# Antibody Fv designs against a Methylobacterium YcfA family protein

Target, the Methylobacterium YcfA family protein: MAPKQRSRKTRDVLSMLAKDGWFVARKGPGDHVQYKHPTKPGKVTVDGGASEIPTGTLHNIYRQAGWEW

Starting Fv, numbered sequentially along each chain: VH: QVQLVQSGAEVKKPGASVKVSCRASGYTFTNYGLSWVRQAPGQGLEWMGWIFTKNGDTDYSQKLQGRVTMTTDTSTNTVYMELRTLQSDDTAVYYCARLEPVRDEFLTSYSMDVWGQGTTVTVSS VL: DVVMTQSPLSLPVTLGQPASISCRSSQSLLLYGRNIGLNWFQQGPGQSPRRLIYKVSNRASGVPDRFSGSGSGTDFTLKISRVEAEDVGVYYCMQYQFGPYTFGGGTKVEIK

Computed backbone of the complex, before any changes:
């Protein structure tokens, strides 16, 4: 497979969540927002206050969302 | 024609349970979730929770957590709402409503686009 | 929980005249600079609610163009440009931006 290029920009991650059908389920502590999906298990948590997401955190978001890393 | 048809009125005593059904037609049942909303006599609308019909995932209002259970039967395109340990202030009309996705570039949310006819539940001693 | 406050609670109107209903949230419904999670519903006497406006300002299918929604942040408005007899009933705003979903207390529109 070709190497994947992953944006660390928060707004790009938010756009991907919206396109994939993740909806805002509740507001968490600070700027954290919890997402749920009508057909996918689990939750995704995003810190919406940061403009960029650290690579380790981004990896967790991909795993939670079921996206290929 | 998208339609949600609910079961008939119920009269219950305090401490009992009620199970209200909501049968969907006119669309692909598993493509949409449903929400339940109740309205006490002379009062406004109160959100109870939702269920997504494909996987059975639910989220309930904190007020009702522990007393409410929502389930689906995909063979009959029906959602059920069971409310246990009924008290007099559970007297209300209970509505089911279909959840339609609403999107822009950065957000998806779920709105109630089609409502059932309502089911009156009366709790009296 | 987000508290939705409607005003007025009762709105007597003259046929053919405009009407305006206010809805205020206890916290901003903006998320990432966006408002999408605000509905208006209409409930006629003895009837189920029906969706009028979704996504703040979008009319639902079959809703006459005399109904319009606007607002941002904490302040939202439903307007009826010319009230007709069929517009009587109770109007509710609802936020669905953040769980749990919450409704305003309702505004009763009636012909005087």
């Amino acid at each position: 497979m070709a190497p994947k290029q992953r944006s660390r920009k928060t707004r790009d991650v938010l756009s991907m969540l919206a396109k994939d059908g993740w909806f805002v389920a509740r507001k968490g502590p600070g700027d954290h927002v919890q997402y749920k999906h009508p057909t996918k298990p689990g939750k995704v948590t995003v810190d919406g206050g940061a403009s960029e997401i650290p690579t380790g955190t981004l990896h967790n978001i991909y795993r939670q969302a079921g996206w290929e890393w | 024609q998208v339609q949600l048809v609910q079961s008939g009125a119920e009269v219950k005593k305090p401490g009992a349970s009620v199970k209200v059904s909501c049968r969907a037609s006119g669309y692909t049942f598993t493509n949409y979730g449903l929400s339940w909303v109740r309205q006490a006599p002379g009062q406004g609308l109160e959100w109870m929770g939702w269920i997504f019909t494909k996987n059975g995932d639910t989220d309930y209002s904190q007020k009702l957590q522990g007393r409410v259970t929502m389930t689906t039967d995909t063979s009959t395109n029906t959602v059920y709402m069971e409310l246990r340990t009924l008290q007099s202030d559970d007297t209300a009309v209970y509505y089911c409503a279909r959840l339609e996705p609403v999107r822009d570039e950065f957000l998806t949310s779920y709105s109630m686009d089609v409502w059932g006819q309502g089911t009156t539940v009366t709790v009296s001693s | 929980d987000v508290v939705m406050t409607q005003s007025p609670l009762s709105l007597p109107v003259t046929l053919g005249q405009p009407a305006s209903i206010s809805c205020r949230s206890s916290q901003s419904l903006l998320l990432y600079g966006r408002n999408i999670g605000l509905n208006w519903f209409q409930q006629g006497p003895g009837q189920s609610p029906r969706r009028l406006i979704y996504k703040v300002s979008n009319r639902a299918s079959g809703v006459p163009d005399r109904f319009s929604g606007s607002g941002s942040g904490t302040d939202f408005t439903l307007k009826i440009s010319r009230v007709e007899a069929e517009d009587v009933g109770v109007y509710y705003c609802m936020q669905y931006q953040f769980g749990p979903y919450t409704f305003g207390g309702g505004t009763k529109v009636e012909i005087k």

No experiments stand behind these structures or binding outcomes; all are predictions.

## Trial 1: light L31T, Y32R and F98Y

Light L31, in CDR-L1, rested against target V24, and light Y32 touched target L14 and hydrogen-bonded to Y35. Light F98, in CDR-L3, lay against target V24 and K27. Swapping them for threonine, arginine and tyrosine was predicted to be a probable, and large, impairment.

The variant could not be placed reliably on the target, so its contacts were unknown. Making all three residues more polar may have spoiled a hydrophobic contact surface. The starting design remained the current lead.

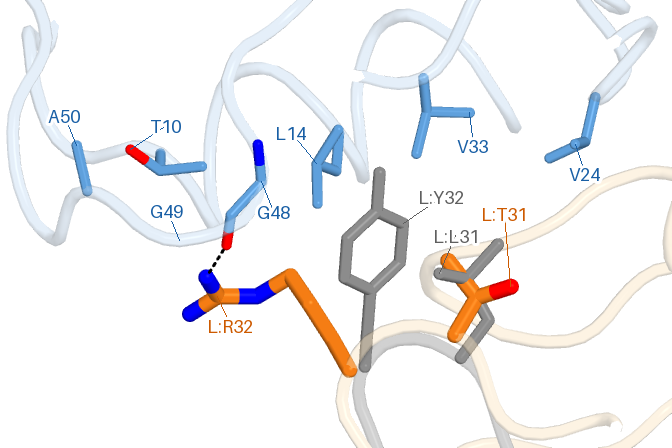
Light Y32R and L31T near target L14, V24, V33 and G48, with old side chains in gray, new ones in orange and target residues in blue. These views use one predicted model apiece and draw its polar contacts as dashes; some don't hold up in repeat predictions, and the text doesn't count them.

## Trial 2: heavy Y110K and light F98E

Heavy Y110, in CDR-H3, hydrogen-bonded to the backbone of target G21 and touched F23 and P38, while light F98 covered target V24 and K27. Given heavy Y110K and light F98E, the model expected diminished binding.

Heavy K110 kept only target F23, and light E98 only target K27, although heavy T108 gained a backbone hydrogen bond with target V24. Putting charges beside the hydrophobic target F23 and V24 was the likely cost. Neither swap was kept.

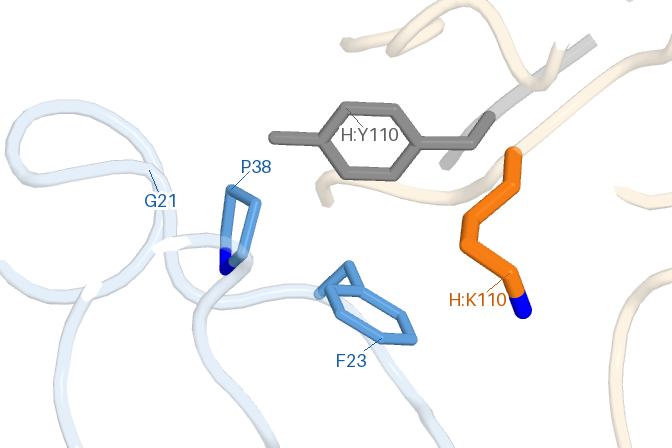
Heavy Y110K beside target G21, F23 and P38.

## Trial 3: heavy T108D

Heavy T108, in CDR-H3, hydrogen-bonded to the backbone of A18 in a target helix. Predicted binding strength for the aspartate variant seemed far lower than for the current lead.

No trustworthy pose emerged. Aspartate normally cannot donate a hydrogen bond to a backbone carbonyl, and its charge would probably have been hard to bury near target A18 and F23. The swap was dropped.

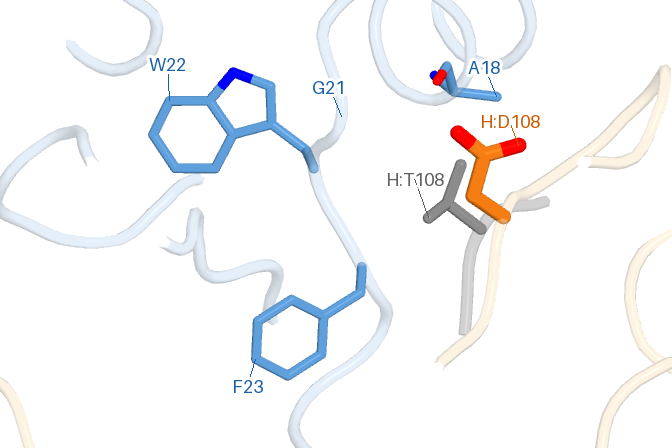
Heavy T108D, laid onto the earlier design's pose, with target A18, G21, W22 and F23.

## Trial 4: light F98W

Light F98 lay against V24 and K27 on a target strand. The model rated light F98W a probable improvement.

Tryptophan kept both partners, and neighboring light G99 gained a backbone hydrogen bond with target V24. The larger ring probably covered the valine and the aliphatic stem of the lysine more fully. This variant became the current lead.

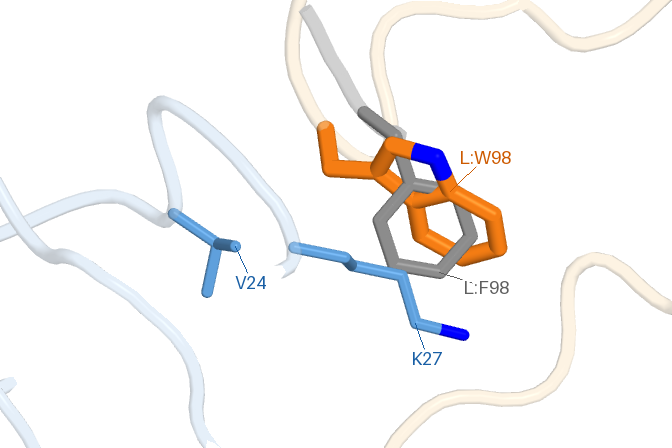
Light F98W beside target V24 and K27.

## Trial 5: heavy N55S and T108I

Heavy N55, in CDR-H2, hydrogen-bonded to the backbone of target K40. Heavy T108 bonded to the backbone of target A18 and touched G21. Given heavy N55S and T108I, the model expected improved binding.

Heavy S55 bonded to the backbone of target P38 instead. Heavy I108 settled against target A18, G21 and F23 and formed a backbone hydrogen bond with V24. Heavy F106 gained contact with target L14, light L31 with target V33, and light W98 with target R26, while heavy R103, E105 and Y110 lost hydrogen bonds. Hydrophobic burial and backbone pairing may have outweighed those losses, though neither swap was tested alone. Both entered the current lead.

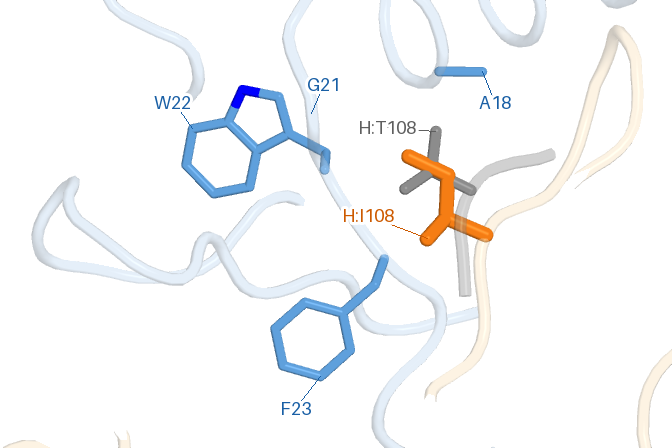
Heavy T108I among target A18, G21, W22 and F23.

## Trial 6: heavy F52V and S109Y

Heavy F52, in CDR-H2, spanned target F23 and P38, and heavy S109, in CDR-H3, only grazed target V24. Predicted binding for the heavy F52V and S109Y variant seemed much weaker than for the current lead.

Heavy Y109 made fuller contact with target V24, but heavy V52 reached only target P38. Losing the aromatic contact with target F23 was a plausible cause, as was crowding by the tyrosine. Both swaps were discarded.

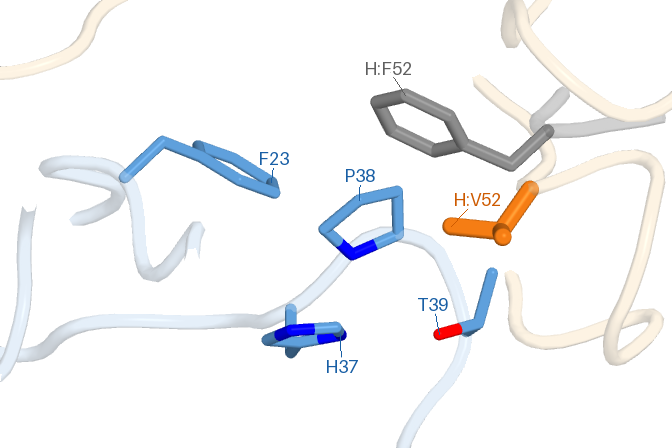
Heavy F52V near target F23, H37, P38 and T39.

## Trial 7: heavy F52W, heavy S55E and light L31A

Heavy F52 touched target F23 and P38, heavy S55 bonded to the backbone of target P38, and light L31 rested against target V24 and V33. Heavy F52W and S55E with light L31A were modelled as a probable impairment.

Heavy W52 kept only target P38, heavy E55 merely brushed target T39, and light A31 had no consistent partner. Light Y32 picked up target V33, but heavy K54 lost target T39 and heavy D57 lost its salt bridge to target K36. The bulkier residues may have unseated CDR-H2, while alanine was probably too short. None was kept.

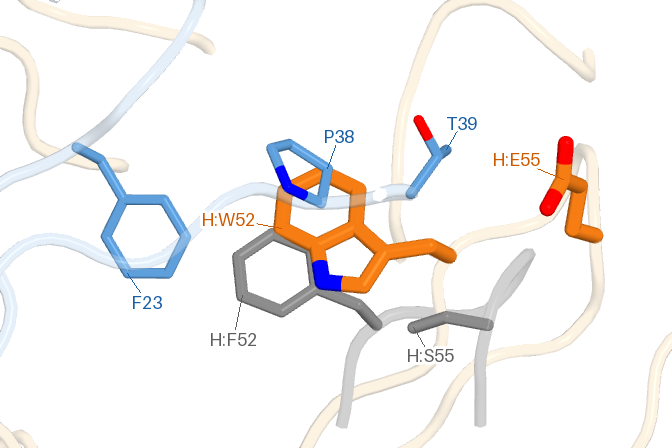
Heavy F52W and S55E near target F23, P38 and T39.

## Trial 8: heavy K54E, heavy I108T and light W98Y

Heavy K54, in CDR-H2, touched target T39. Heavy I108 contacted target A18, G21 and F23 and paired with the V24 backbone, and light W98 covered target V24, R26, K27 and V33. Given heavy K54E, heavy I108T and light W98Y, the model expected greatly diminished binding.

Heavy E54 still touched target T39. Heavy T108 bonded to the target A18 backbone and touched F23 but lost the V24 pairing, and light Y98 reached only target V24 and K27. Reduced hydrophobic coverage probably mattered, though the charge reversal could have contributed. The current lead was unchanged.

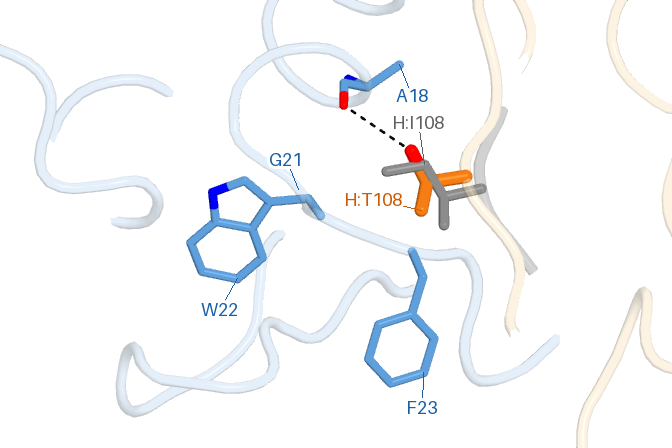
Heavy I108T among target A18, G21, W22 and F23.

## Trial 9: heavy D57K and L107P

Heavy D57, in CDR-H2, formed a salt bridge with target K36, and heavy L107, in CDR-H3, lay at the edge of contact with target A18, V24 and Y35. Computed binding strength for the heavy D57K and L107P variant seemed far below that of the current lead.

Heavy K57 bonded to the backbones of target H37 and K40, and heavy P107 leaned on target Y35. Heavy D59 lost its salt bridge to target R26, and light L31 lost target V33. Lysine may have been unwelcome near basic target residues, or proline may have distorted CDR-H3. Both were dropped.

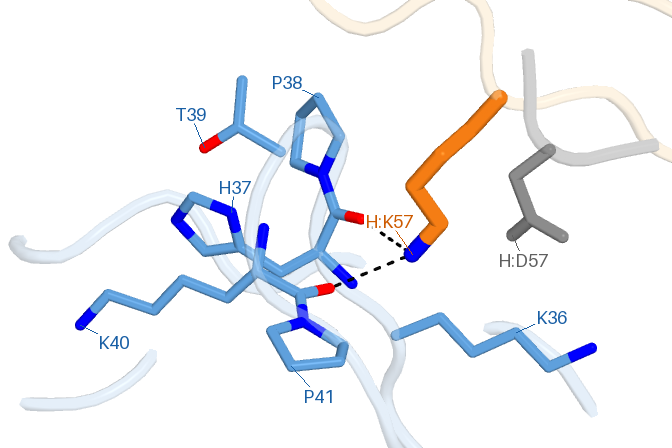
Heavy D57K beside target K36, H37, P38, T39 and K40.

## Trial 10: heavy F52I and light G99F

Heavy F52 bridged target F23 and P38, and light G99, in CDR-L3, made a backbone hydrogen bond with target A25. Heavy F52I with light G99F was predicted to be a probable impairment.

Light F99 kept that bond and added contact with target A25 and R26. Heavy I52 lost target F23, as valine and tryptophan had, suggesting that phenylalanine's shape suited this spot, although every replacement came with other swaps. Neither was carried forward.

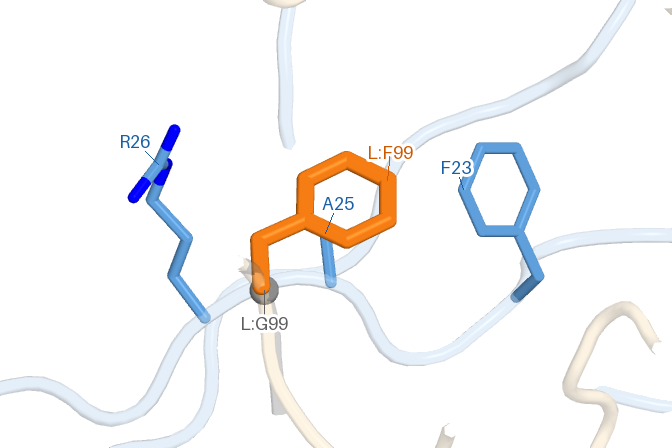
Light G99F near target F23, A25 and R26.

## Trial 11: heavy D57I

Heavy D57 was salt-bridged to target K36. Given isoleucine here, the model expected essentially unaltered binding.

Heavy I57 gave up the bridge and rested against target T39 and K40. The new contact may have offset the loss, or the bridge may have been worth little. Its loss alone therefore seemed unlikely to explain trial 9. The current lead kept aspartate.

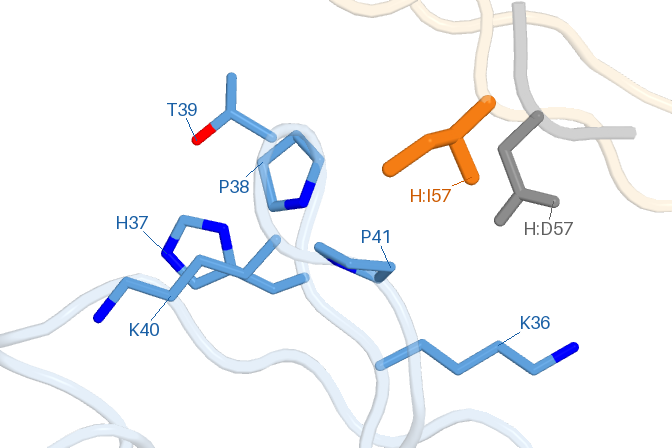
Heavy D57I beside target K36, T39 and K40.

## Trial 12: heavy I108V, heavy Y110V and light G99E

Heavy I108 touched target A18, G21 and F23 and paired with the V24 backbone. Heavy Y110 by now touched only target F23, and light G99 bonded to the target A25 backbone. With valine at both heavy positions and glutamate at light 99, predicted binding seemed stronger than for the current lead.

Heavy V108 kept all but the target G21 contact, and heavy V110 still met target F23. Light E99 kept its backbone bond, lay against target A25 and R26, and formed a salt bridge with R26. Heavy R103 regained a bond to the target A18 backbone, while heavy S55 lost its bond to target P38 and light L31 lost target V33. The new charge pair and a less crowded CDR-H3 were both plausible contributors. All three swaps entered the current lead.

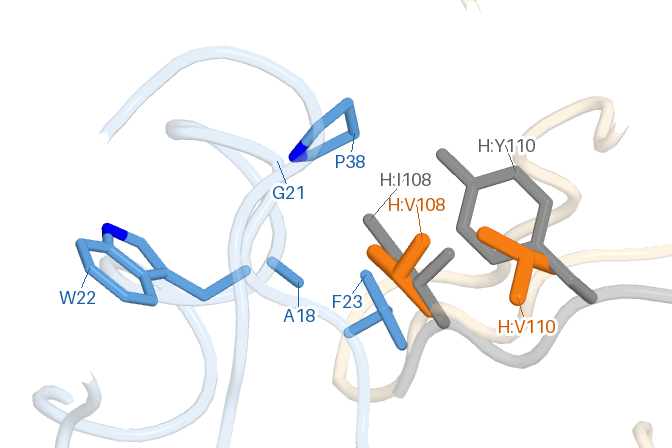
Heavy I108V and Y110V near target A18, G21, F23 and P38.

## Trial 13: heavy K54A and V108I

Heavy K54 touched target T39, and heavy V108 sat against target A18 and F23 while pairing with the V24 backbone. The model rated heavy K54A with V108I a probable wash.

Heavy A54 still reached target T39, suggesting that the lysine's length and charge added little. Heavy I108 added target G21 and W22, but heavy F106 lost target R11 and S15. The swaps were not kept.

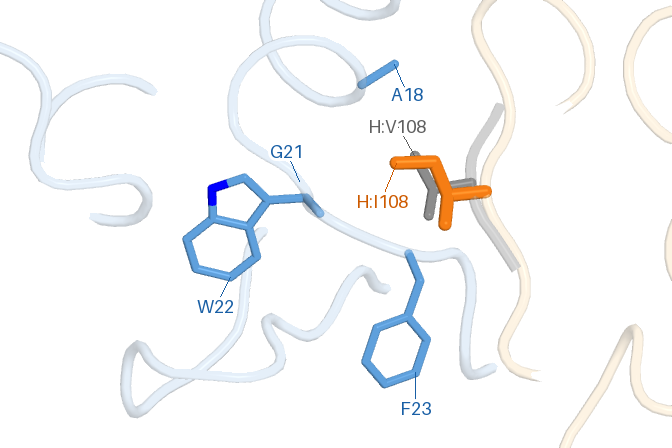
Heavy V108I among target A18, G21, W22 and F23.

## Trial 14: heavy N31S and R103K

Heavy N31, in CDR-H1, skimmed target P38 and T39, and heavy R103, in CDR-H3, bonded to the backbone of target A18. Given heavy N31S and R103K, the model expected little change in binding.

Heavy S31 remained just as marginal, and heavy K103 only brushed target A18. The arginine's hydrogen bond, which had come and gone in earlier leads, was probably minor. The current lead stood.

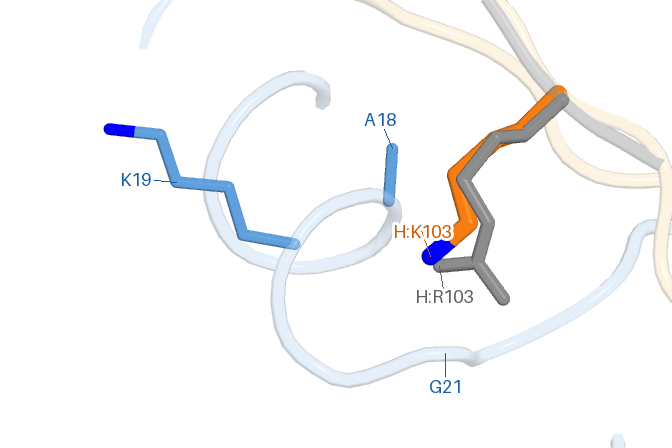
Heavy R103K near target A18, K19 and G21.

## Trial 15: heavy F106Y

Heavy F106, in CDR-H3, lay along the target helix at R11, L14 and S15. Predicted binding strength for the tyrosine variant seemed level with the current lead.

Tyrosine kept those contacts and added a hydrogen bond to target R11. That bond may only have replaced bonds to water, leaving the ring to do the work. Phenylalanine was retained.

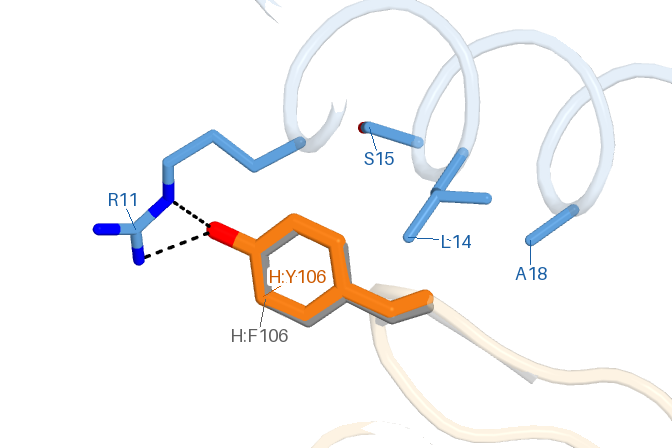
Heavy F106Y beside target R11, L14, S15 and A18.

## Trial 16: heavy V108I

Heavy V108 contacted target A18 and F23 and paired with the V24 backbone. On its own, heavy V108I was modelled as a probable wash.

Isoleucine again added target G21 and W22, while heavy F106 lost target R11. Either branched hydrophobic residue apparently fitted, so heavy I108V was unlikely to have driven the gain in trial 12. Valine stayed.

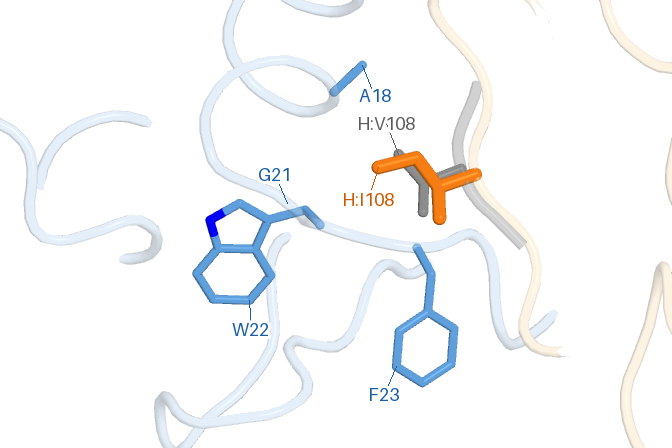
Heavy V108I with target A18, G21, W22 and F23.

## Trial 17: light Q97L

Light Q97, in CDR-L3, made only glancing contact with target V24 and A25. Given leucine here, the model expected binding to stay about the same.

Light L97 rested against target V24, and light Y32 regained its hydrogen bond to target Y35. These added contacts did not explain the flat result. The swap was not adopted.

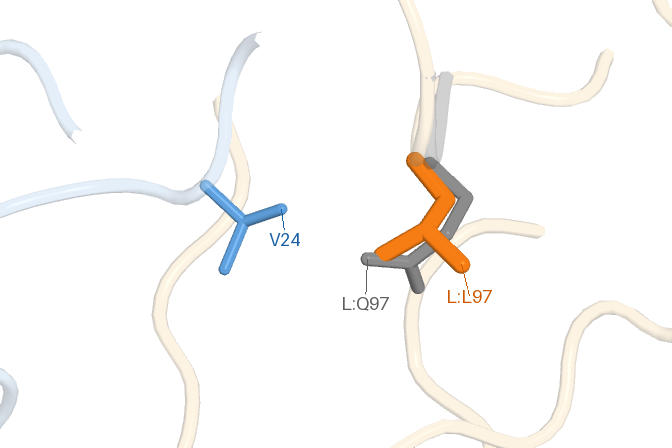
Light Q97L beside target V24.

## Trial 18: heavy V110Y

Heavy V110 touched target F23. With the original tyrosine restored, predicted binding seemed far weaker than for the current lead.

Heavy Y110 touched target F23 and P38 and bonded to the G21 backbone. Heavy S55 and light Y32 regained hydrogen bonds, and heavy D59 replaced heavy D57 as the partner of target K36. However, heavy V108 lost its backbone bond with target V24. That bond had appeared in trials 2 and 5 just as the G21 bond vanished, so the two may have favored competing loop conformations. The result supported valine at heavy 110 in this background, and it was retained.

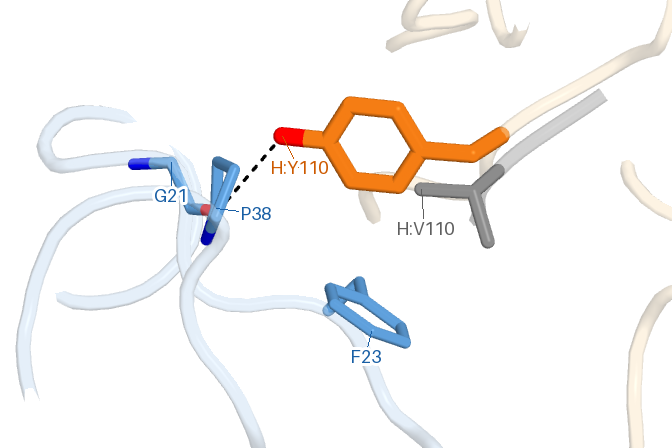
Heavy V110Y beside target G21, F23 and P38.

## Final design

The best design came from trial 12 and carried heavy N55S, T108V and Y110V with light F98W and G99E. It was predicted to bind far better than the start, with a confidently modelled interface.

Final Fv: VH: QVQLVQSGAEVKKPGASVKVSCRASGYTFTNYGLSWVRQAPGQGLEWMGWIFTKSGDTDYSQKLQGRVTMTTDTSTNTVYMELRTLQSDDTAVYYCARLEPVRDEFLVSVSMDVWGQGTTVTVSS VL: DVVMTQSPLSLPVTLGQPASISCRSSQSLLLYGRNIGLNWFQQGPGQSPRRLIYKVSNRASGVPDRFSGSGSGTDFTLKISRVEAEDVGVYYCMQYQWEPYTFGGGTKVEIK

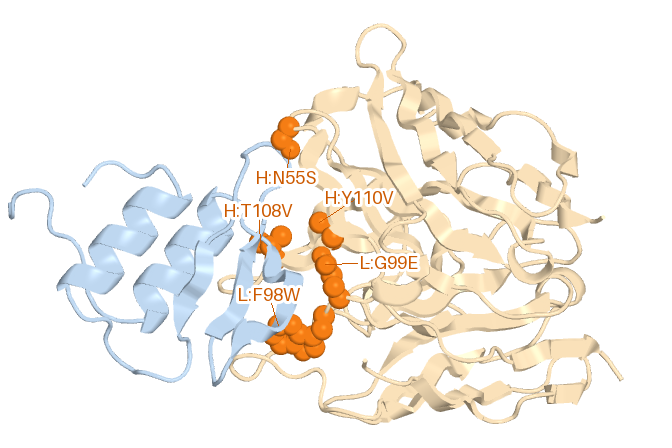
The whole final complex, with the target in pale blue, the binder in pale orange and side chains that differ from the start as orange spheres.

## What the target wanted from a binder

The predictions favored hydrophobic cover and backbone pairing along the target strand from F23 to K27. Target F23 was met by heavy W50, F52, V108 and V110. The best designs had phenylalanine at heavy 52 and valine or isoleucine at heavy 108, with the latter position's backbone bonded to target V24. In the final background, compact valine at heavy 110 was strongly preferred to tyrosine.

On the light side, the predictions favored tryptophan at 98, covering target V24, R26, K27 and V33, with light L31 and Y32 alongside. Glutamate at light 99 joined heavy D59 in pairing with target R26, though its benefit was never isolated. Against the target helix, either phenylalanine or tyrosine served at heavy 106. Heavy 31, 54, 57 and 103 and light 97 tolerated at least one substitution.

The predictions argued against aspartate at heavy 108 and, less directly, against replacing heavy F52, making light 31, 32 and 98 more polar, or combining lysine at heavy 57 with proline at heavy 107. Extra side-chain hydrogen bonds did not reliably improve predicted binding, least of all when backbone pairing with the target strand was lost.